User: The target is a DUF1499 domain-containing protein from Chlorobiaceae, possibly just one domain: MDMLNDLFSGVTAMMRGLWPQLQEKPCLINGKLRFCPGSPNCVSSESGSPGEKVDPLEFTGSSADAWLRLKGLIVESGGVIEDEQPEFLWSTFTVPVFGFVDDVEFRLDRAANLIHVRSASRLGFSDLGVNRSRVDQLREAFGKVRKN

The starting antibody Fv is: VH: EVQLQESGPSLVKPSQTLSLTCSVTGDSVSSNIWSWIRKFPGNKLEYMGYIAPNGATKYHPSLKSRISITRDTSKNQYYLQLNSVTTEDTATYYCASGFLPVWGAGTTVTVSS VL: DIVLTQSPATLSVTPGDSVSLSCRASQSVNNYLHWYQQKSHESPRLLIKYAKTLHSGIPSRFSGSGSGTDFTLSINSVETEDFGMYFCQQSNNAPITFGGGTKLEIK

The predicted pose of the binder on its target:
Amino acid sequence: MDMLNDLFSGVTAMMRGLWPQLQEKPCLINGKLRFCPGSPNCVSSESGSPGEKVDPLEFTGSSADAWLRLKGLIVESGGVIEDEQPEFLWSTFTVPVFGFVDDVEFRLDRAANLIHVRSASRLGFSDLGVNRSRVDQLREAFGKVRKN
Amino acid sequence: EVQLQESGPSLVKPSQTLSLTCSVTGDSVSSNIWSWIRKFPGNKLEYMGYIAPNGATKYHPSLKSRISITRDTSKNQYYLQLNSVTTEDTATYYCASGFLPVWGAGTTVTVSS
Amino acid sequence: DIVLTQSPATLSVTPGDSVSLSCRASQSVNNYLHWYQQKSHESPRLLIKYAKTLHSGIPSRFSGSGSGTDFTLSINSVETEDFGMYFCQQSNNAPITFGGGTKLEIK
């Protein structure tokens, strides 16, 4: 375990300790991302009411390259990759200053050339659009794929 | 809809403690971020600090030795205490909810002999 | 502390004009830059969040642009109700800081 990574993880863990802990590890339900629960702090590309709906990330070419590029983008955007499966990825983003932790989950859909996304806060009050803003900005950055 | 009402003295003498109350309706004081922000003469704004749902507080470094933010869940109120005030603490004080806050009406406090 | 420098300090316009207000950060605040309006004898209200996102209930004549260090609030066709103070605020680094404001006044 890298000492530098341990230091950064320790700072992130201390900030997370200011807020409610995650009760269960995010996972796919019947091969899809979890539904948004109707709270004003969750958005999803593959399930939820219209107010919770966002567009997925789109890619062309290799799904393996797209998945790898997504992982790089998450880290560059200040996210932490918590769990990684071949077609599922769980990351966390900490809201600056306040230390809120948002769970940002991705599902690779190889057949559709899509990466589905769910971004949700752990707290029970409104996120004031932070989750939608994050997803929109990630999609914009991901979609700036270079033309061949 | 969250409503915020500041109350407290409009005049405080130098070296005394400034104590303000924010009465909250439409949300629980234990379920959100609750902050104090002040606006000095000349329109300079300062984010003084907040109290989080778990009771933890975070303060502006310049105020850390003098400031205390507390709450009373049974009254659904939270409070500002600012010790050892000077004339430079004269400002309009706002309570605010959330991390992109909704602001209360504000209360003007003058620190003068 | 991150210093936010707003310019101009005062902007005198006629209703119907379109205007741009500038906010420059002393270091990158990514997209954690927000805009507030404060009219005389009122509390501030949120206009734009995360640099570009219009807050719910705010007229579409308001828009935000920029990222990193240079940000702009634009008002297309100023209305008489728009006169007042405008502040930017960053939430990328503690402590949270505000700009010095731009006064939008009638010519």

Where is the site?

Reply: It spans a hydrophobic patch around Trp19, Val97, Phe98 and Phe100, and the Phe125–Gly129 loop with the helix after it. Antibody residues are marked HC (heavy chain) or LC (light chain), numbered sequentially along each; unmarked residues are the target's. All structures and outcomes here are computed, not measured.

User: What does HC F99M/LC N93T do? HC Phe99 contacts Phe98, Phe100, Asp127 and Leu128, while LC Asn93 grazes Val97.

Reply: The modelled interaction gets stronger, making this variant the incumbent, the design to beat. HC Met99 keeps those contacts except Leu128, and LC Thr93 still grazes Val97. Flexible methionine may fit better against the target's rings, though neither mutation is isolated.

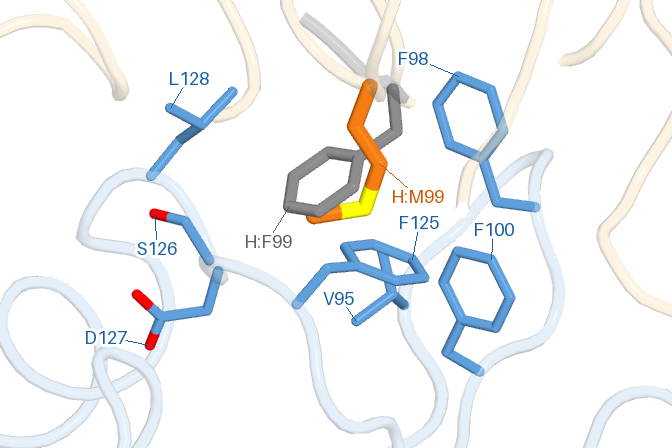
HC F99M near Phe98, Phe100 and Asp127, with the old side chain gray, the new orange and the target blue. Dashes in these pictures mark polar contacts in a single prediction; some don't hold up in repeat predictions, and the text doesn't count them.

User: And LC Y50H/N92Y? LC Tyr50 lies against Gly129, Val130 and Ser133; LC Asn92 brushes Pro96 and Val97.

Reply: This pair weakens the modelled interaction. LC Tyr92 rests on Pro96, but LC His50 loses Gly129, perhaps covering the helix start less well.

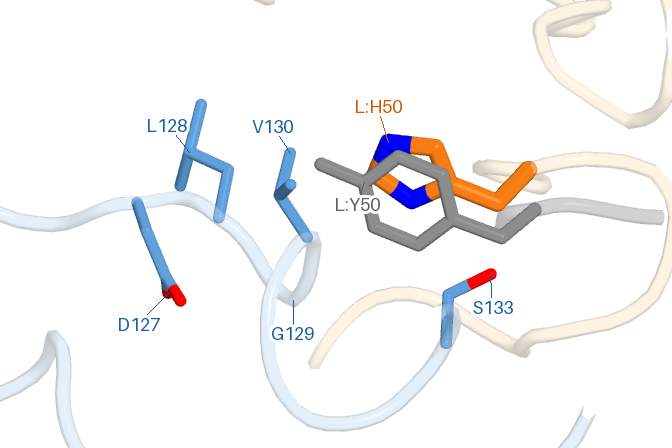
LC Y50H beside Gly129, Val130 and Ser133.

User: What about HC M99F/LC S91A? HC Met99 meets Phe98, Phe100 and Asp127; LC Ser91 skims Pro96 and Val97.

Reply: The modelled interaction weakens, although HC Phe99 regains Leu128 and LC Ala91 skims the same residues. That fits a preference for methionine, but the lost serine hydroxyl could also matter.

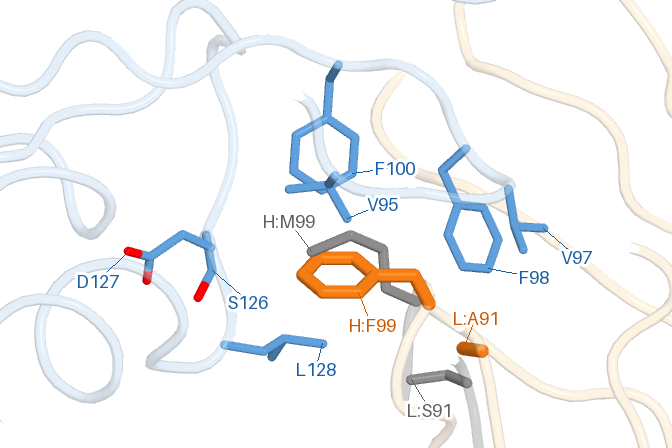
HC M99F/LC S91A with Val97, Phe98, Phe100 and Leu128.

User: HC Tyr50 touches Phe98 and hydrogen-bonds to Val97's backbone. How does HC Y50L fare?

Reply: It gives a weaker modelled interaction. Leucine keeps Phe98, but the hydrogen bond goes, as does one from HC Lys58 to Val97. An aromatic ring probably suits this spot better.

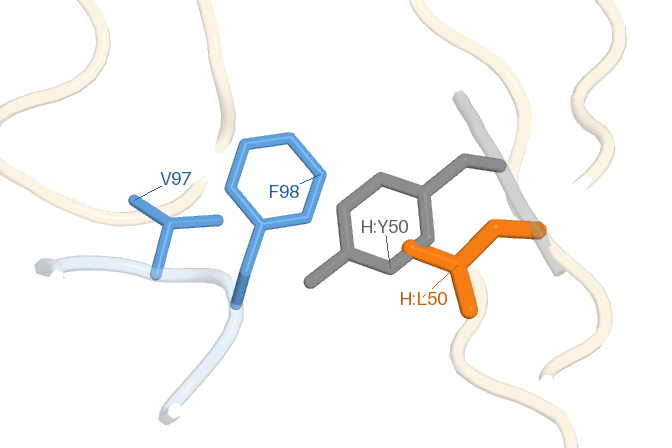
HC Y50L beside Val97 and Phe98.

User: What of HC I33D/HC K58M/LC A94F? HC Ile33 contacts Phe98 and Phe100, HC Lys58 bonds to Val97's backbone, and LC Ala94 grazes Val97.

Reply: The modelled interaction gets far weaker, with no reliable placement of the antibody. Burying aspartate against two phenylalanines is a plausible cause, though three residues change together.

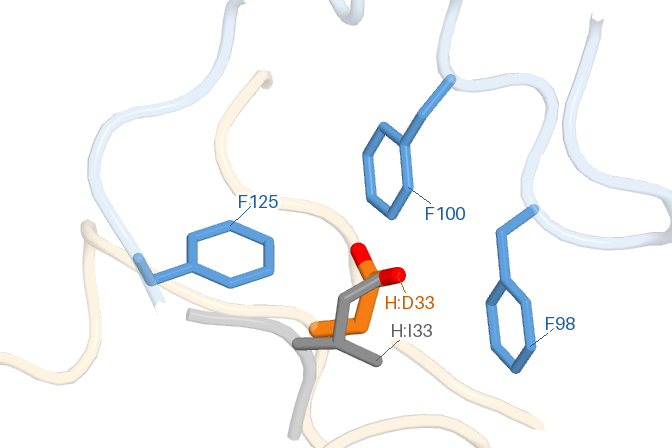
HC I33D near Phe98 and Phe100, overlaid on the earlier pose.

User: And HC Y50Q/HC N54V/LC K49V? The old residues hydrogen-bond to the backbones of Val97, Met14 and Leu128, respectively.

Reply: The result is a much weaker modelled interaction and an uncertain pose. Valine side chains cannot hydrogen-bond, and glutamine lacks the ring that meets Phe98; any of these losses could contribute.

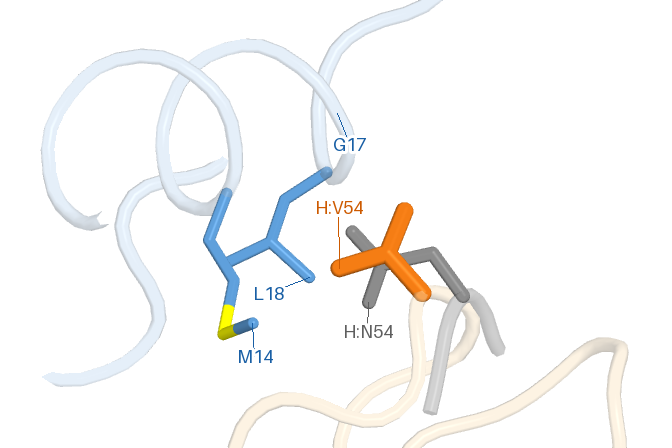
HC N54V near Met14 and Leu18, overlaid on the earlier pose.

User: How about HC Y50W/A52M/P101E? Of these, only HC Tyr50 makes steady contact, with Val97 and Phe98.

Reply: The modelled interaction strengthens, and all three mutations carry forward. HC Trp50 covers Met15, Val97 and Phe98, while HC Met52 reaches Met15, Leu18 and Trp19. HC Glu101 hydrogen-bonds to Ser126 and touches Leu128. Together, the additions seem to outweigh lost backbone hydrogen bonds.

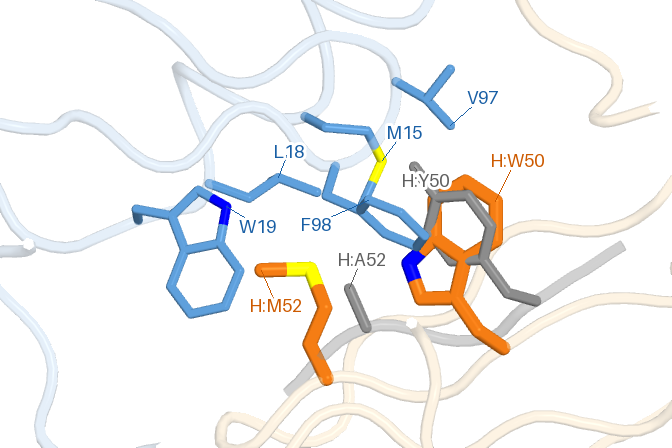
HC Y50W/A52M among Met15, Leu18, Trp19, Val97 and Phe98.

User: LC Tyr50 now bonds to Asp127's backbone and contacts Leu128, Gly129, Val130 and Ser133. What does LC Y50M do?

Reply: It makes the modelled interaction stronger and joins the incumbent. Methionine keeps only Gly129, Val130 and Ser133, but LC His34 gains Leu128 and LC Lys49 gains Gly129. A slim, flexible side chain may let its neighbours settle closer.

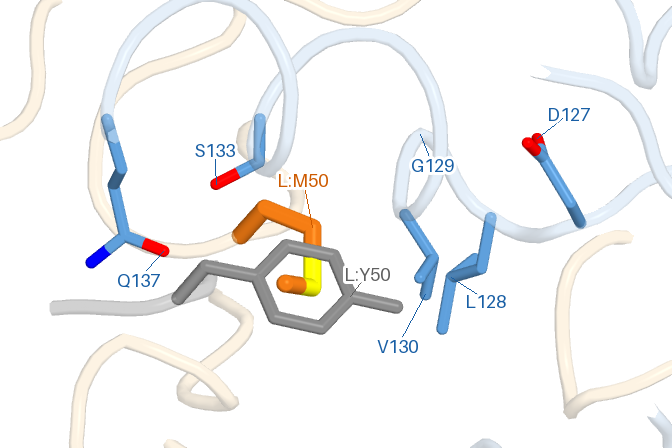
LC Y50M beside Asp127, Gly129, Val130 and Ser133.

User: And LC M50W, at that contact with Gly129, Val130 and Ser133?

Reply: The modelled interaction gets weaker. Tryptophan bonds to Leu128's backbone, but hydrogen bonds from HC Glu101 to Ser126 and LC Asn31 to Ser133 disappear. Its bulk probably displaces the surrounding contacts.

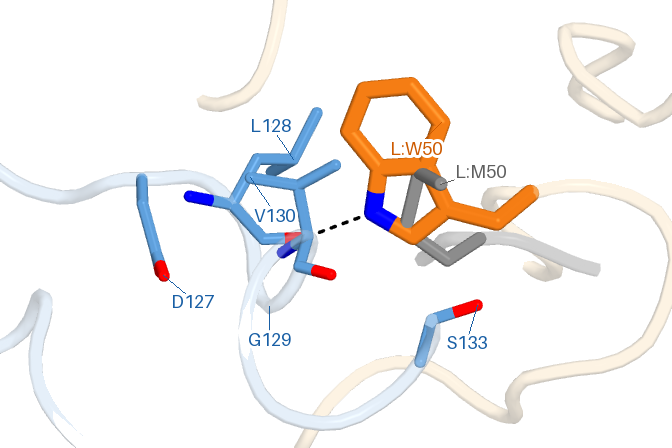
LC M50W near Leu128, Val130 and Ser133.

User: What about LC M50F/T93L? LC Met50 has those same partners, and LC Thr93 brushes Val97.

Reply: Again the modelled interaction weakens. LC Phe50 keeps the partners and its backbone bonds to Gln137, while LC Leu93 remains peripheral. LC Lys52 gains a salt bridge with Glu140, yet the same two hydrogen bonds vanish, suggesting that rings fit awkwardly here.

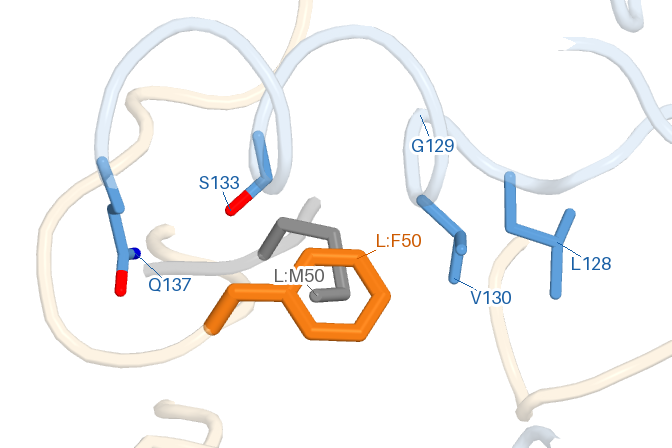
LC M50F near Val130, Ser133 and Gln137.

User: How does HC W50K/LC T53A fare? HC Trp50 rests on Met15 and Phe98; LC Thr53 skims Arg132.

Reply: The modelled interaction becomes far weaker, leaving no dependable pose. Putting a charge into the hydrophobic patch is the likelier cause, though it is not isolated.

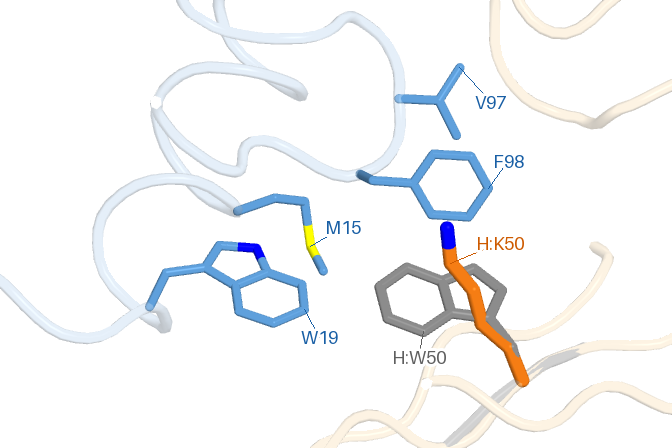
HC W50K near Met15 and Phe98, overlaid on the earlier pose.

User: HC Ile33 touches Trp19, Phe98, Phe100 and Phe125. What happens with HC I33L?

Reply: The modelled interaction is essentially unchanged, so the incumbent stays. Leucine retains only Trp19 and Phe98, so hydrophobic character may matter more than exact shape.

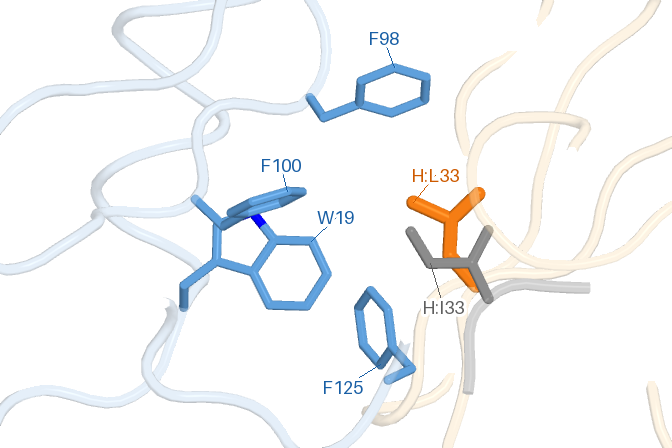
HC I33L among Trp19, Phe98, Phe100 and Phe125.

User: And HC N32V/HC E101Y/LC S91L? HC Asn32 contacts Phe125, HC Glu101 bonds to Ser126, and LC Ser91 grazes Pro96 and Val97.

Reply: These greatly weaken the modelled interaction, and no clear pose emerges. Losing glutamate's hydrogen bond or crowding the interface could each be responsible.

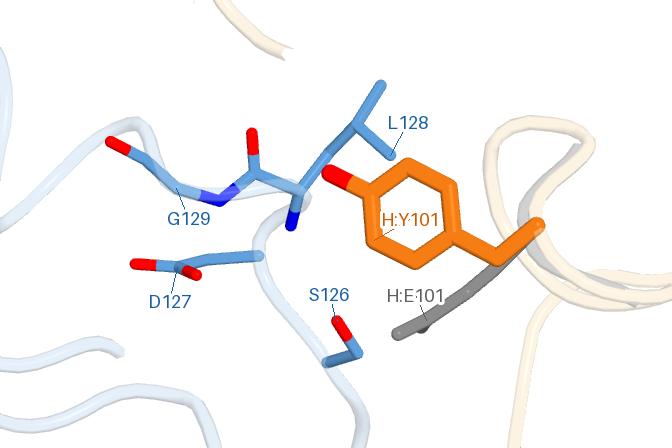
HC E101Y near Ser126 and Leu128, overlaid on the earlier pose.

User: What about HC W50Y/M52N? HC Trp50 meets Met15 and Phe98; HC Met52 meets Leu18 and Trp19.

Reply: The modelled interaction holds about level, and the incumbent remains. HC Tyr50 touches Phe98 and bonds to its backbone, HC Asn52 keeps Trp19, and HC Lys58 bonds to Val97's backbone again. Hydrogen bonds apparently offset the lost hydrophobic contact.

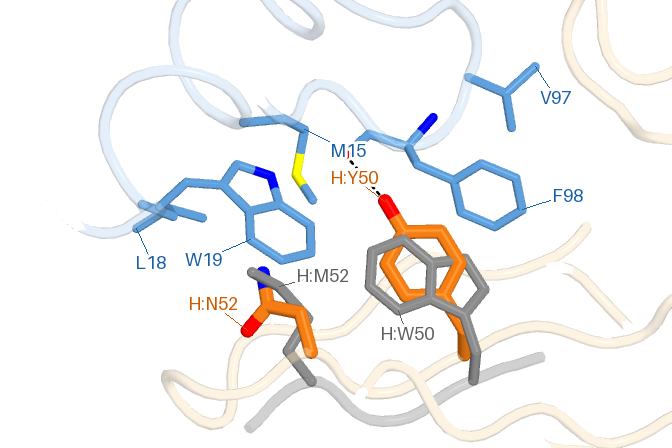
HC W50Y/M52N with Met15, Leu18, Trp19 and Phe98.

User: LC Ala94 sits against Val97. What does LC A94Y do?

Reply: A stronger modelled interaction results, and the mutation is kept. Tyrosine holds Val97 and also reaches Val11, probably burying hydrophobic surface that alanine is too short to cover.

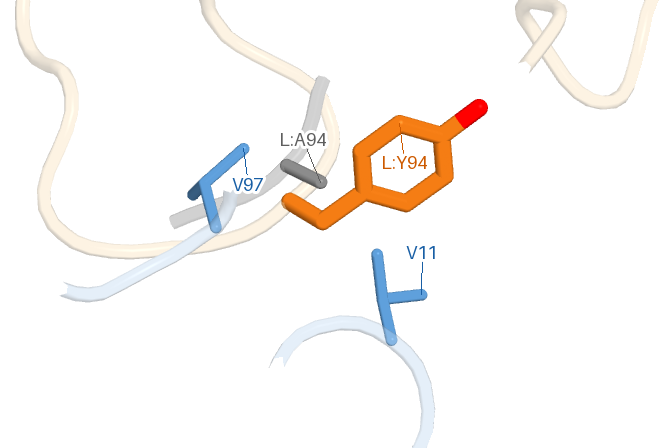
LC A94Y beside Val11 and Val97.

User: And LC K49I/M50L/N92W? LC Lys49 contacts Leu128 and Gly129; LC Met50 covers Gly129, Val130 and Ser133; LC Asn92 brushes Pro96 and Val97.

Reply: The modelled interaction gets weaker. LC Ile49 keeps both partners and LC Trp92 meets Leu7 and Pro96, but LC Leu50 retains only Val130. Branched leucine may lack methionine's reach, though the other mutations could contribute.

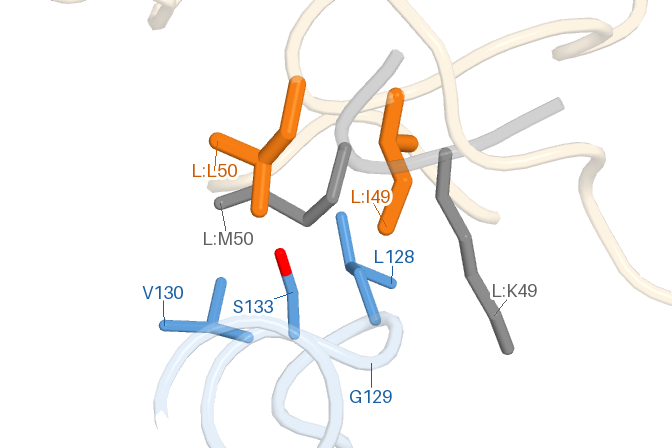
LC M50L/K49I near Leu128, Gly129, Val130 and Ser133.

User: What of LC K49Y, where lysine touches Leu128 and Gly129?

Reply: It weakens the modelled interaction. Tyrosine keeps both contacts, so these do not explain the result. HC Met99 loses Phe100 and LC Asn31 loses its hydrogen bond to Gln137, suggesting a shift across the interface.

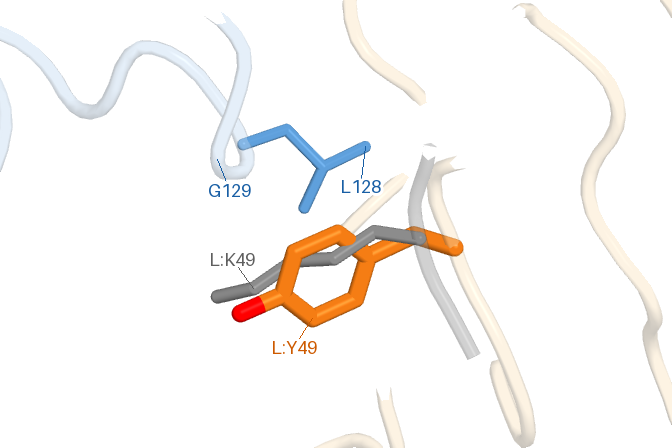
LC K49Y beside Leu128 and Gly129.

User: Where does that leave the design?

Reply: The best design carries HC Y50W/A52M/F99M/P101E and LC Y50M/N93T/A94Y. Its modelled interaction is far stronger than the starting one, with a confidently predicted interface.

Its sequence is: VH: EVQLQESGPSLVKPSQTLSLTCSVTGDSVSSNIWSWIRKFPGNKLEYMGWIMPNGATKYHPSLKSRISITRDTSKNQYYLQLNSVTTEDTATYYCASGMLEVWGAGTTVTVSS VL: DIVLTQSPATLSVTPGDSVSLSCRASQSVNNYLHWYQQKSHESPRLLIKMAKTLHSGIPSRFSGSGSGTDFTLSINSVETEDFGMYFCQQSNTYPITFGGGTKLEIK

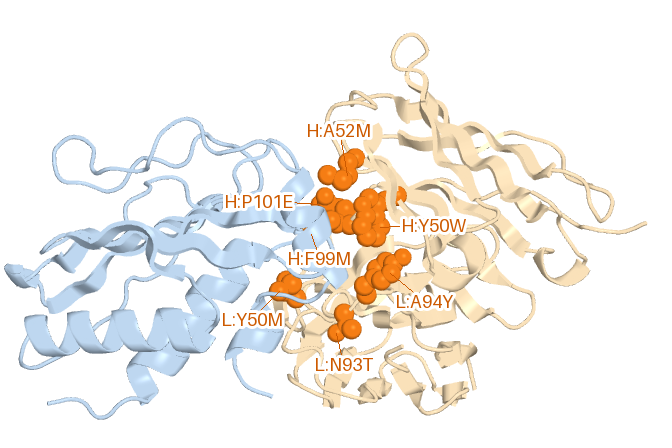
The final complex, target pale blue and antibody pale orange, with mutated side chains as orange spheres.

User: What does this target want from a binder?

Reply: The predictions favor hydrophobic coverage around Trp19 and Phe98: isoleucine or leucine at HC 33, an aromatic at HC 50, and probably methionine at HC 99. At HC 50 and 52, tryptophan with methionine does about as well as tyrosine with asparagine. Single mutations give the clearest support to tyrosine at LC 94, bridging Val11 and Val97, and flexible methionine at LC 50, against Val130 and Ser133.

Around these, the predictions favor keeping LC Lys49 and the hydrogen bonds from HC Glu101 to Ser126, HC Asn54 to Leu18's backbone, and LC Asn31 to Ser133 and Gln137. They argue against rings at LC 49 or 50 and, less directly, charges at HC 33 or 50.